Design review of a minibinder against a Tremellomycetes YCII-related protein

A strand-borne phenylalanine, lying beneath the binder's second helix, was the most distinctive residue of this site. The target was a YCII-related domain-containing protein from Tremellomycetes, possibly a single domain of it, and the binder was a 72-residue miniprotein. All structures and outcomes here were computed, and no affinity was measured.

Target sequence: MPRFLCYCPDYPDSLEKRFSVRPQHLVAAKADLDSGVQSAQPPLCVHGVPFLPRIGTKQRDAVLPEGTPNIAGSFMIYRFDSIEECWARLKADVYWTAGVWDKERMEVEELIG

Starting binder sequence: MEKEVRQYEDGSFSYGMTMEELAEYLYESAKRMKNRDKRLYELLLKALYSVLDILGYTEEEIEEVLDEVRNN

Co-folded model of the target and the binder:
């Protein structure tokens, strides 16, 4: 089954929105991760990584409320039969529908090897 | 050995790889793709940066690793 590396940067100033819907995102992400356990197959999502703003940027150095992680987006590695199915999953994610991910900067590439 | 799901405080997770192993995979994959698939290569470098950052690498250390891929 092909694997896809997904780069999903957030809109600027979307941190509050990300945290407001994050429980819903994590339920779906856990379901993707658990999909292989029940079927004795590798899961649909094999990696999910929230990433930080680039070091040395104003966003990285922003003063945030205590206990607020400074997240600038998500990387994922998904397993699907096609890139179209991978995009369909991303578009169904609450981070897409709630406007957390910057749809115009999202990138998906099929991994080779 | 049974494959495991690993979850971390920052919300990251992985199946079958540690974050260190993921960084190594991304590094080696970027080297393989450098002259084969420019779009995938560039995306692999972005992912590698992020994983090294999470692992606690300094900016100088990250750029040294990325420069090694770019120059070799």
């Amino acid at each position: 089954m092909p694997r896809f590396l997904c780069y999903c940067p957030d809109y600027p100033d979307s941190l509050e929105k990300r945290f407001s819907v994050r429980p819903q995102h994590l339920v779906a992400a856990k379901a993707d991760l658990d999909s292989g356990v029940q079927s004795a197959q590798p899961p649909l999502c094999v990696h999910g990584v929230p990433f930080l703003p680039r070091i040395g940027t104003k966003q990285r150095d922003a003063v945030l409320p205590e206990g607020t992680p400074n997240i600038a987006g998500s990387f994922m590695i998904y397993r699907f039969d096609s890139i179209e199915e991978c995009w369909a999953r991303l578009k169904a994610d609450v981070y897409w529908t709630a406007g957390v991910w910057d749809k115009e900067r999202m990138e998906v590439e099929e991994l080779i090897g | 050995m049974e494959k495991e799901v690993r979850q971390y405080e920052d919300g990251s997770f992985s199946y079958g790889m540690t974050m260190e192993e993921l960084a190594e995979y991304l590094y080696e994959s970027a080297k393989r793709m450098k002259n084969r698939d420019k779009r995938l290569y560039e995306l692999l470098l972005k992912a590698l940066y992020s994983v090294l950052d999470i692992l606690g690498y300094t900016e100088e250390e990250i750029e040294e690793v990325l420069d090694e891929v770019r120059n070799n």

That phenylalanine was target F75. The binder's second helix covered it and nearby L5 and F51, while the binder's second strand paired with the target's backbone at V46 and G48. Each design was built on the current lead, initially the starting sequence, and compared with it.

The first substitution, R6Y, computed as flat for binding. Neither arginine nor tyrosine made steady contact with the target from this spot on the binder's first strand, and the lead stayed as it was.

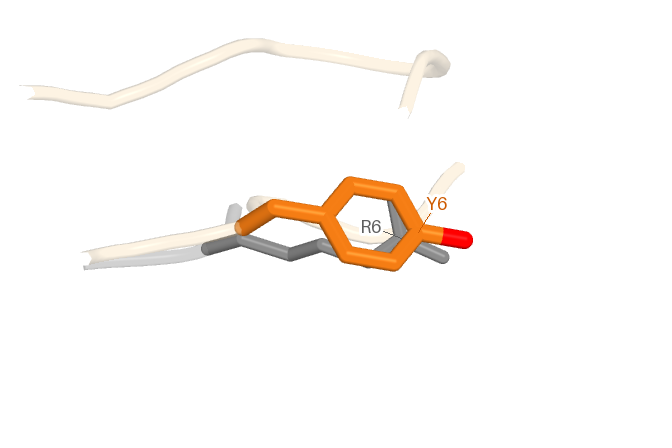
Binder substitution R6Y, with the old side chain in gray and the new in orange; target residues, blue in these close-ups, are too distant to appear here. Dashes in these pictures mark polar contacts in a single prediction; the discussion ignores those that don't recur across predictions.

After S50A, the binder was predicted to bind more tightly, and this design became the current lead. In the second helix, serine had rested against target F51 and F75, whereas alanine touched only F75. The benefit may have come from removing a hydroxyl from an aromatic surface, and from alanine's preference for helices.

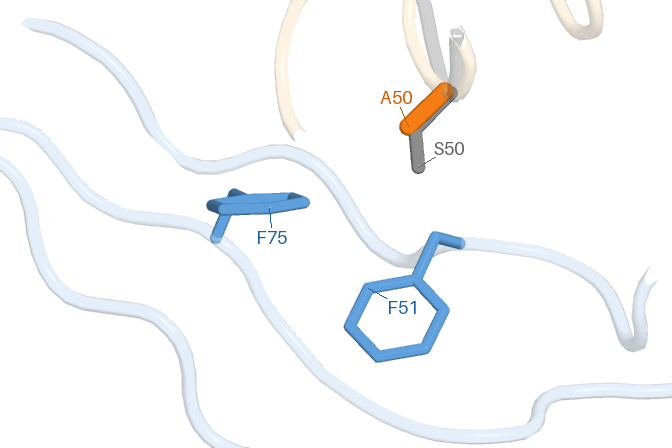
Binder S50A with target F51 and F75.

The I54N variant was predicted to bind about as strongly as the current lead. Isoleucine, further along the same helix, had only grazed target V49 and P50. Asparagine hydrogen-bonded to the backbone of P50, perhaps just repaying the cost of shedding water, and was not kept.

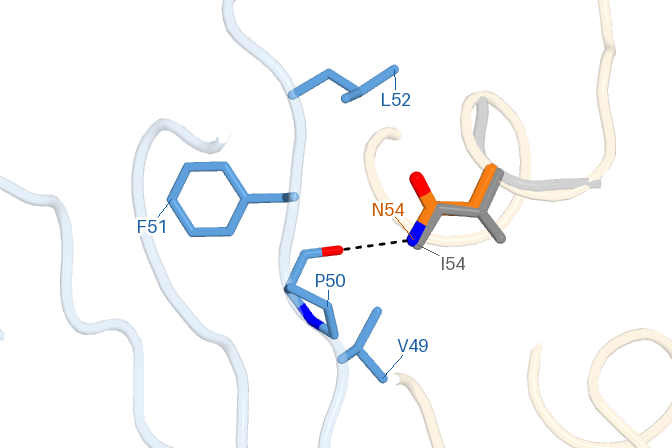
Binder I54N with target V49, P50, F51 and L52.

A47K computed as strongly negative for binding. The alanine had sat in the second helix against target L5 and F75, and with lysine the complex could not be modelled with confidence. A long, charged side chain probably could not be buried on that nonpolar patch.

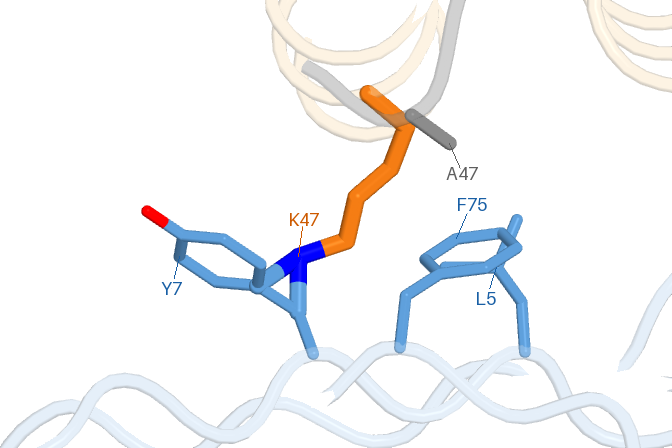
Binder A47K with target L5, Y7 and F75.

After Y15I and A47Y together, the binder was expected to bind more loosely. On the second strand, isoleucine kept the backbone bond to target V46 but exchanged tyrosine's contacts with P42 and P43 for L33. Tyrosine at binder position 47 kept target L5 and F75, reached V49 and I77, and hydrogen-bonded to H47, while binder F13 lost touch with target C45 and H47. Neither substitution was tested alone or carried forward, so the loss could not be assigned.

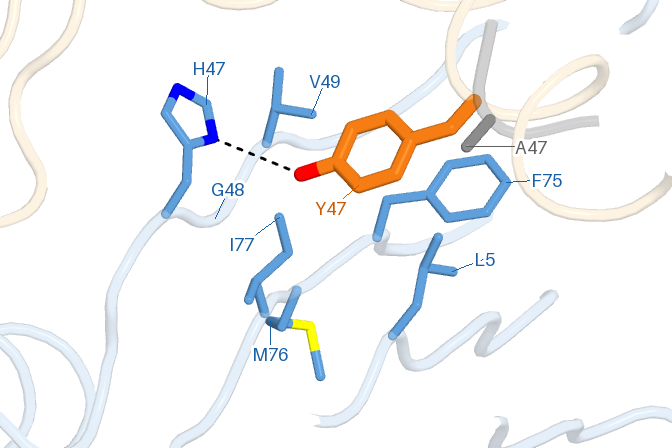
Binder A47Y with target residues including L5, H47, V49, F75 and I77.

For the M33S variant, modelled binding was about equal to that of the current lead, which stayed in place. Methionine in the first helix had lain against target I112, which serine hardly reached. Binder R36 took up contact with I112, possibly compensating.

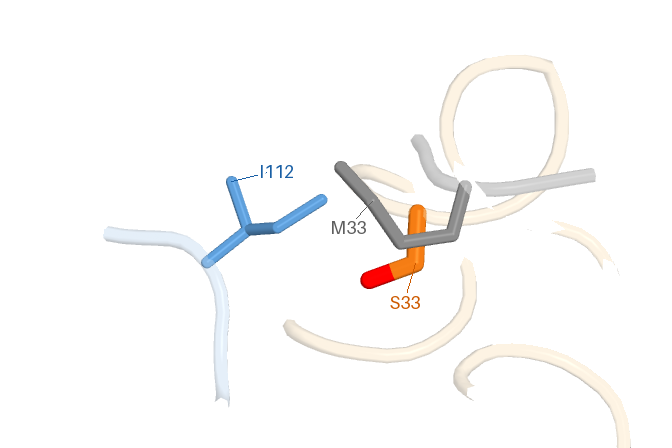
Binder M33S with target I112.

V5I computed as neutral for binding and was not adopted. Valine and isoleucine both met target L33 from the binder's first strand, and the extra carbon found no new partner.

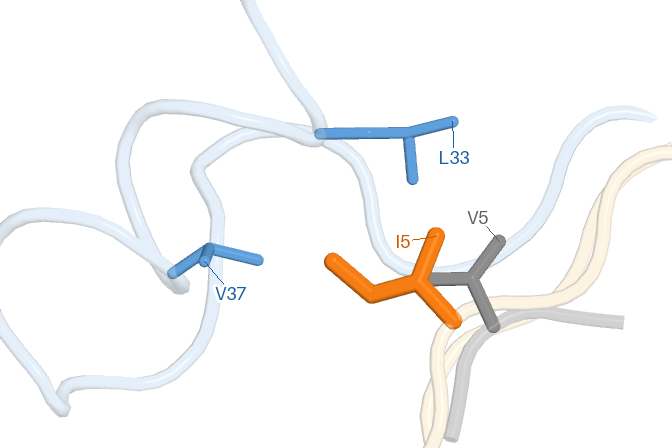
Binder V5I with target L33 and V37.

With A47G, predicted binding weakened. Glycine lost alanine's contact with target L5 and only brushed F75, and binder A50 shifted from F75 to F51. Removing the methyl group probably left a gap and made the helix more flexible.

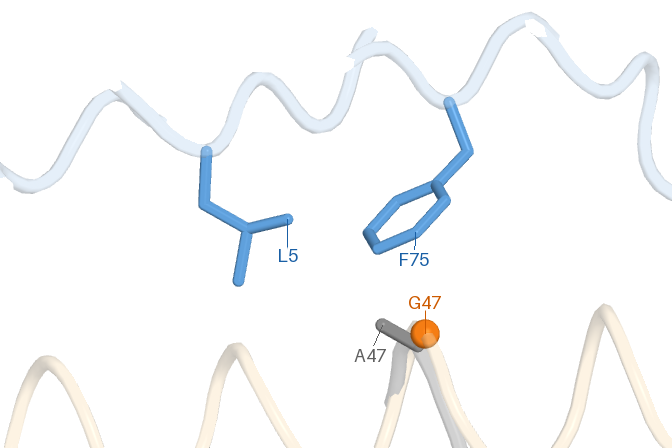
Binder A47G with target L5 and F75.

The variant combining A47P and A50I was predicted to bind more strongly than the current lead, and replaced it. Proline kept alanine's contacts with target L5 and F75, while isoleucine spanned both F51 and F75. Binder V51 also gained contact with target F75, and binder D53 with target I55. Binder D37 no longer sat close to target E109, a like charge. Fuller nonpolar packing was a plausible cause, though this design could not separate the two substitutions.

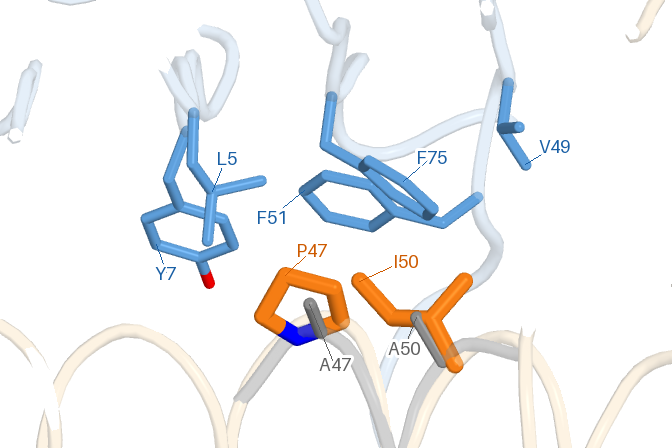
Binder A47P and A50I with target L5, Y7, V49, F51 and F75.

D53P computed as heavily unfavorable for binding. Aspartate in the second helix had rested on target I55 and formed a salt bridge with R60, whereas proline made no steady contact. Binder V51 also came away from target F75. The missing charge, a distorted helix or both could have been responsible.

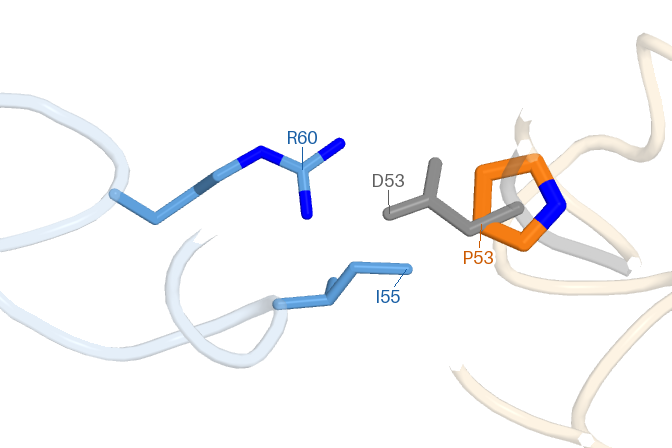
Binder D53P with target I55 and R60.

After S14N, the binder was expected to bind more tightly, making this design the current lead. Serine on the second strand had touched target H47, and asparagine kept that contact and added a hydrogen bond. Its longer reach and amide group appeared to suit the histidine's polar ring.

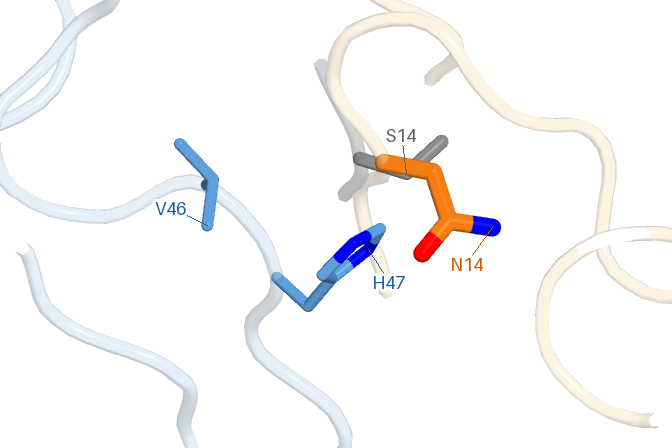
Binder S14N with target V46 and H47.

The L40M variant bound less strongly than the current lead in the prediction. Leucine, early in the second helix, had covered target L111 and I112, while methionine lay against E109 instead. Trading two hydrophobic partners for a charged one probably explained the loss.

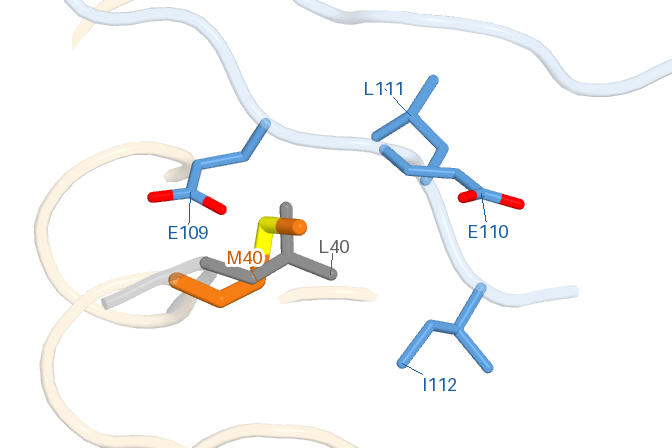
Binder L40M with target E109, E110, L111 and I112.

I50A computed as negative for binding. Alanine still touched target F51 and F75, so the partners alone did not explain the result, but isoleucine presumably filled the space more completely. Because binder P47 remained, this reversal showed that isoleucine contributed in its own right. Proline's contribution stayed unresolved.

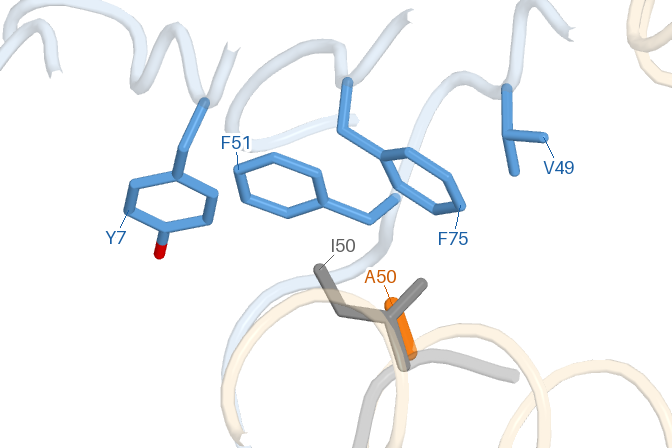
Binder I50A with target Y7, V49, F51 and F75.

Following F13T, the binder was predicted to hold the target more loosely. Phenylalanine on the second strand had lain against target L33, C45, H47 and G48. Threonine kept L33 and the backbone pairing with G48, and even added a hydrogen bond to that backbone. This apparently did not make up for the ring's packing or for the lost bond between binder N14 and target H47.

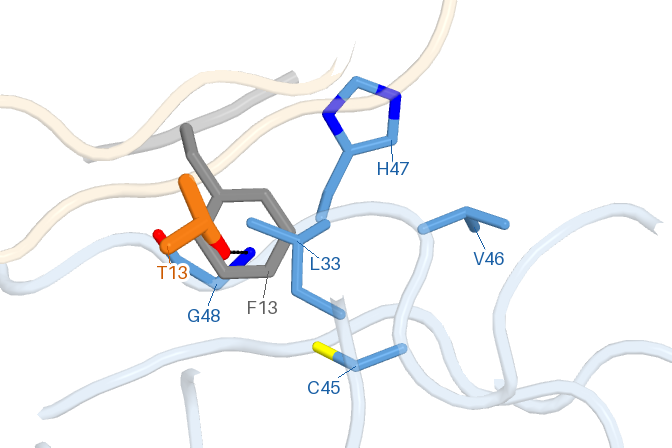
Binder F13T with target L33, C45, V46, H47 and G48.

The K46V variant was predicted to bind far less strongly than the current lead. Lysine in the second helix had rested on target Y7 and formed a salt bridge with E107. Valine retained only the Y7 contact, pointing to the charge pair as important, although its poorer fit to a helix may also have mattered.

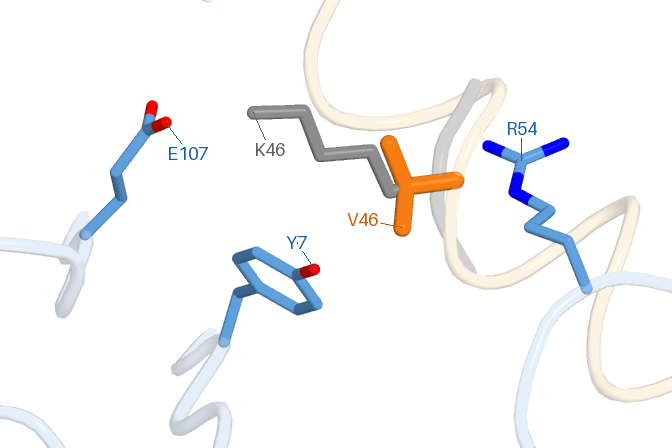
Binder K46V with target Y7, R54 and E107.

F13I computed as unfavorable for binding. Isoleucine kept the backbone bond to target G48 and touched A29 and L33, but gave up the ring's packing against C45, H47 and G48. Taken with the threonine result, this suggested that the position needed a broad side chain, and that hydrophobicity alone was insufficient.

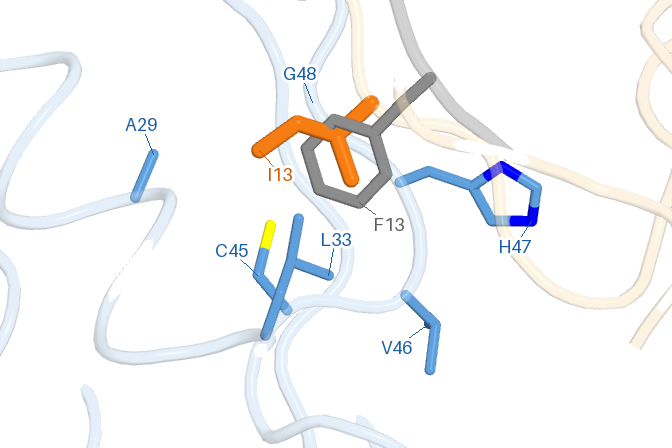
Binder F13I with target A29, L33, C45, V46, H47 and G48.

The best design overall carried S14N, A47P and S50I, the last reached by way of alanine. Its interface was modelled with confidence, and its predicted binding was far better than that of the starting binder.

Final binder sequence: MEKEVRQYEDGSFNYGMTMEELAEYLYESAKRMKNRDKRLYELLLKPLYIVLDILGYTEEEIEEVLDEVRNN

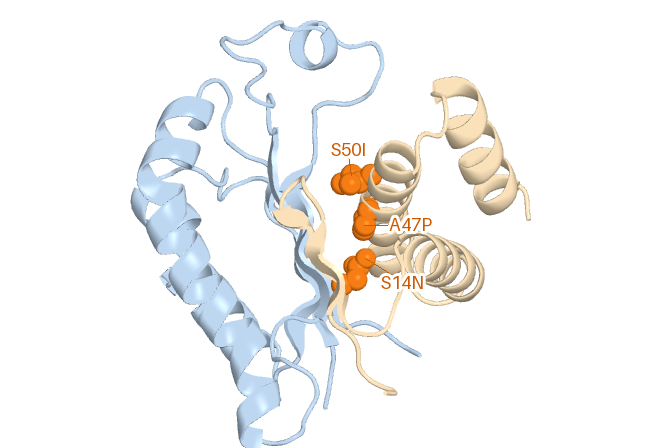
The final complex, with the target in pale blue, the binder in pale orange and the side chains that differ from the start as orange spheres.

The predictions favored a binder that covered the target's L5, F51 and F75 with well-fitted nonpolar side chains. That meant a compact residue, alanine or proline, at binder position 47 and the larger isoleucine at 50, with leucine at 40 covering target L111 and I112. Along the paired strand, they favored an aromatic ring at binder position 13 and an asparagine at 14 to hydrogen-bond with target H47. Binder Y15 stayed on target P42, P43 and V46, but was never tested alone. Around the nonpolar center, they favored keeping binder K46 opposite target E107 and binder D53 opposite target R60.

The tested substitutions at binder positions 5, 6, 33 and 54 made little predicted difference. The choices to avoid were lysine at 47, proline at 53 and valine at 46 above all, followed by glycine at 47, methionine at 40, and smaller side chains at 13 or 50.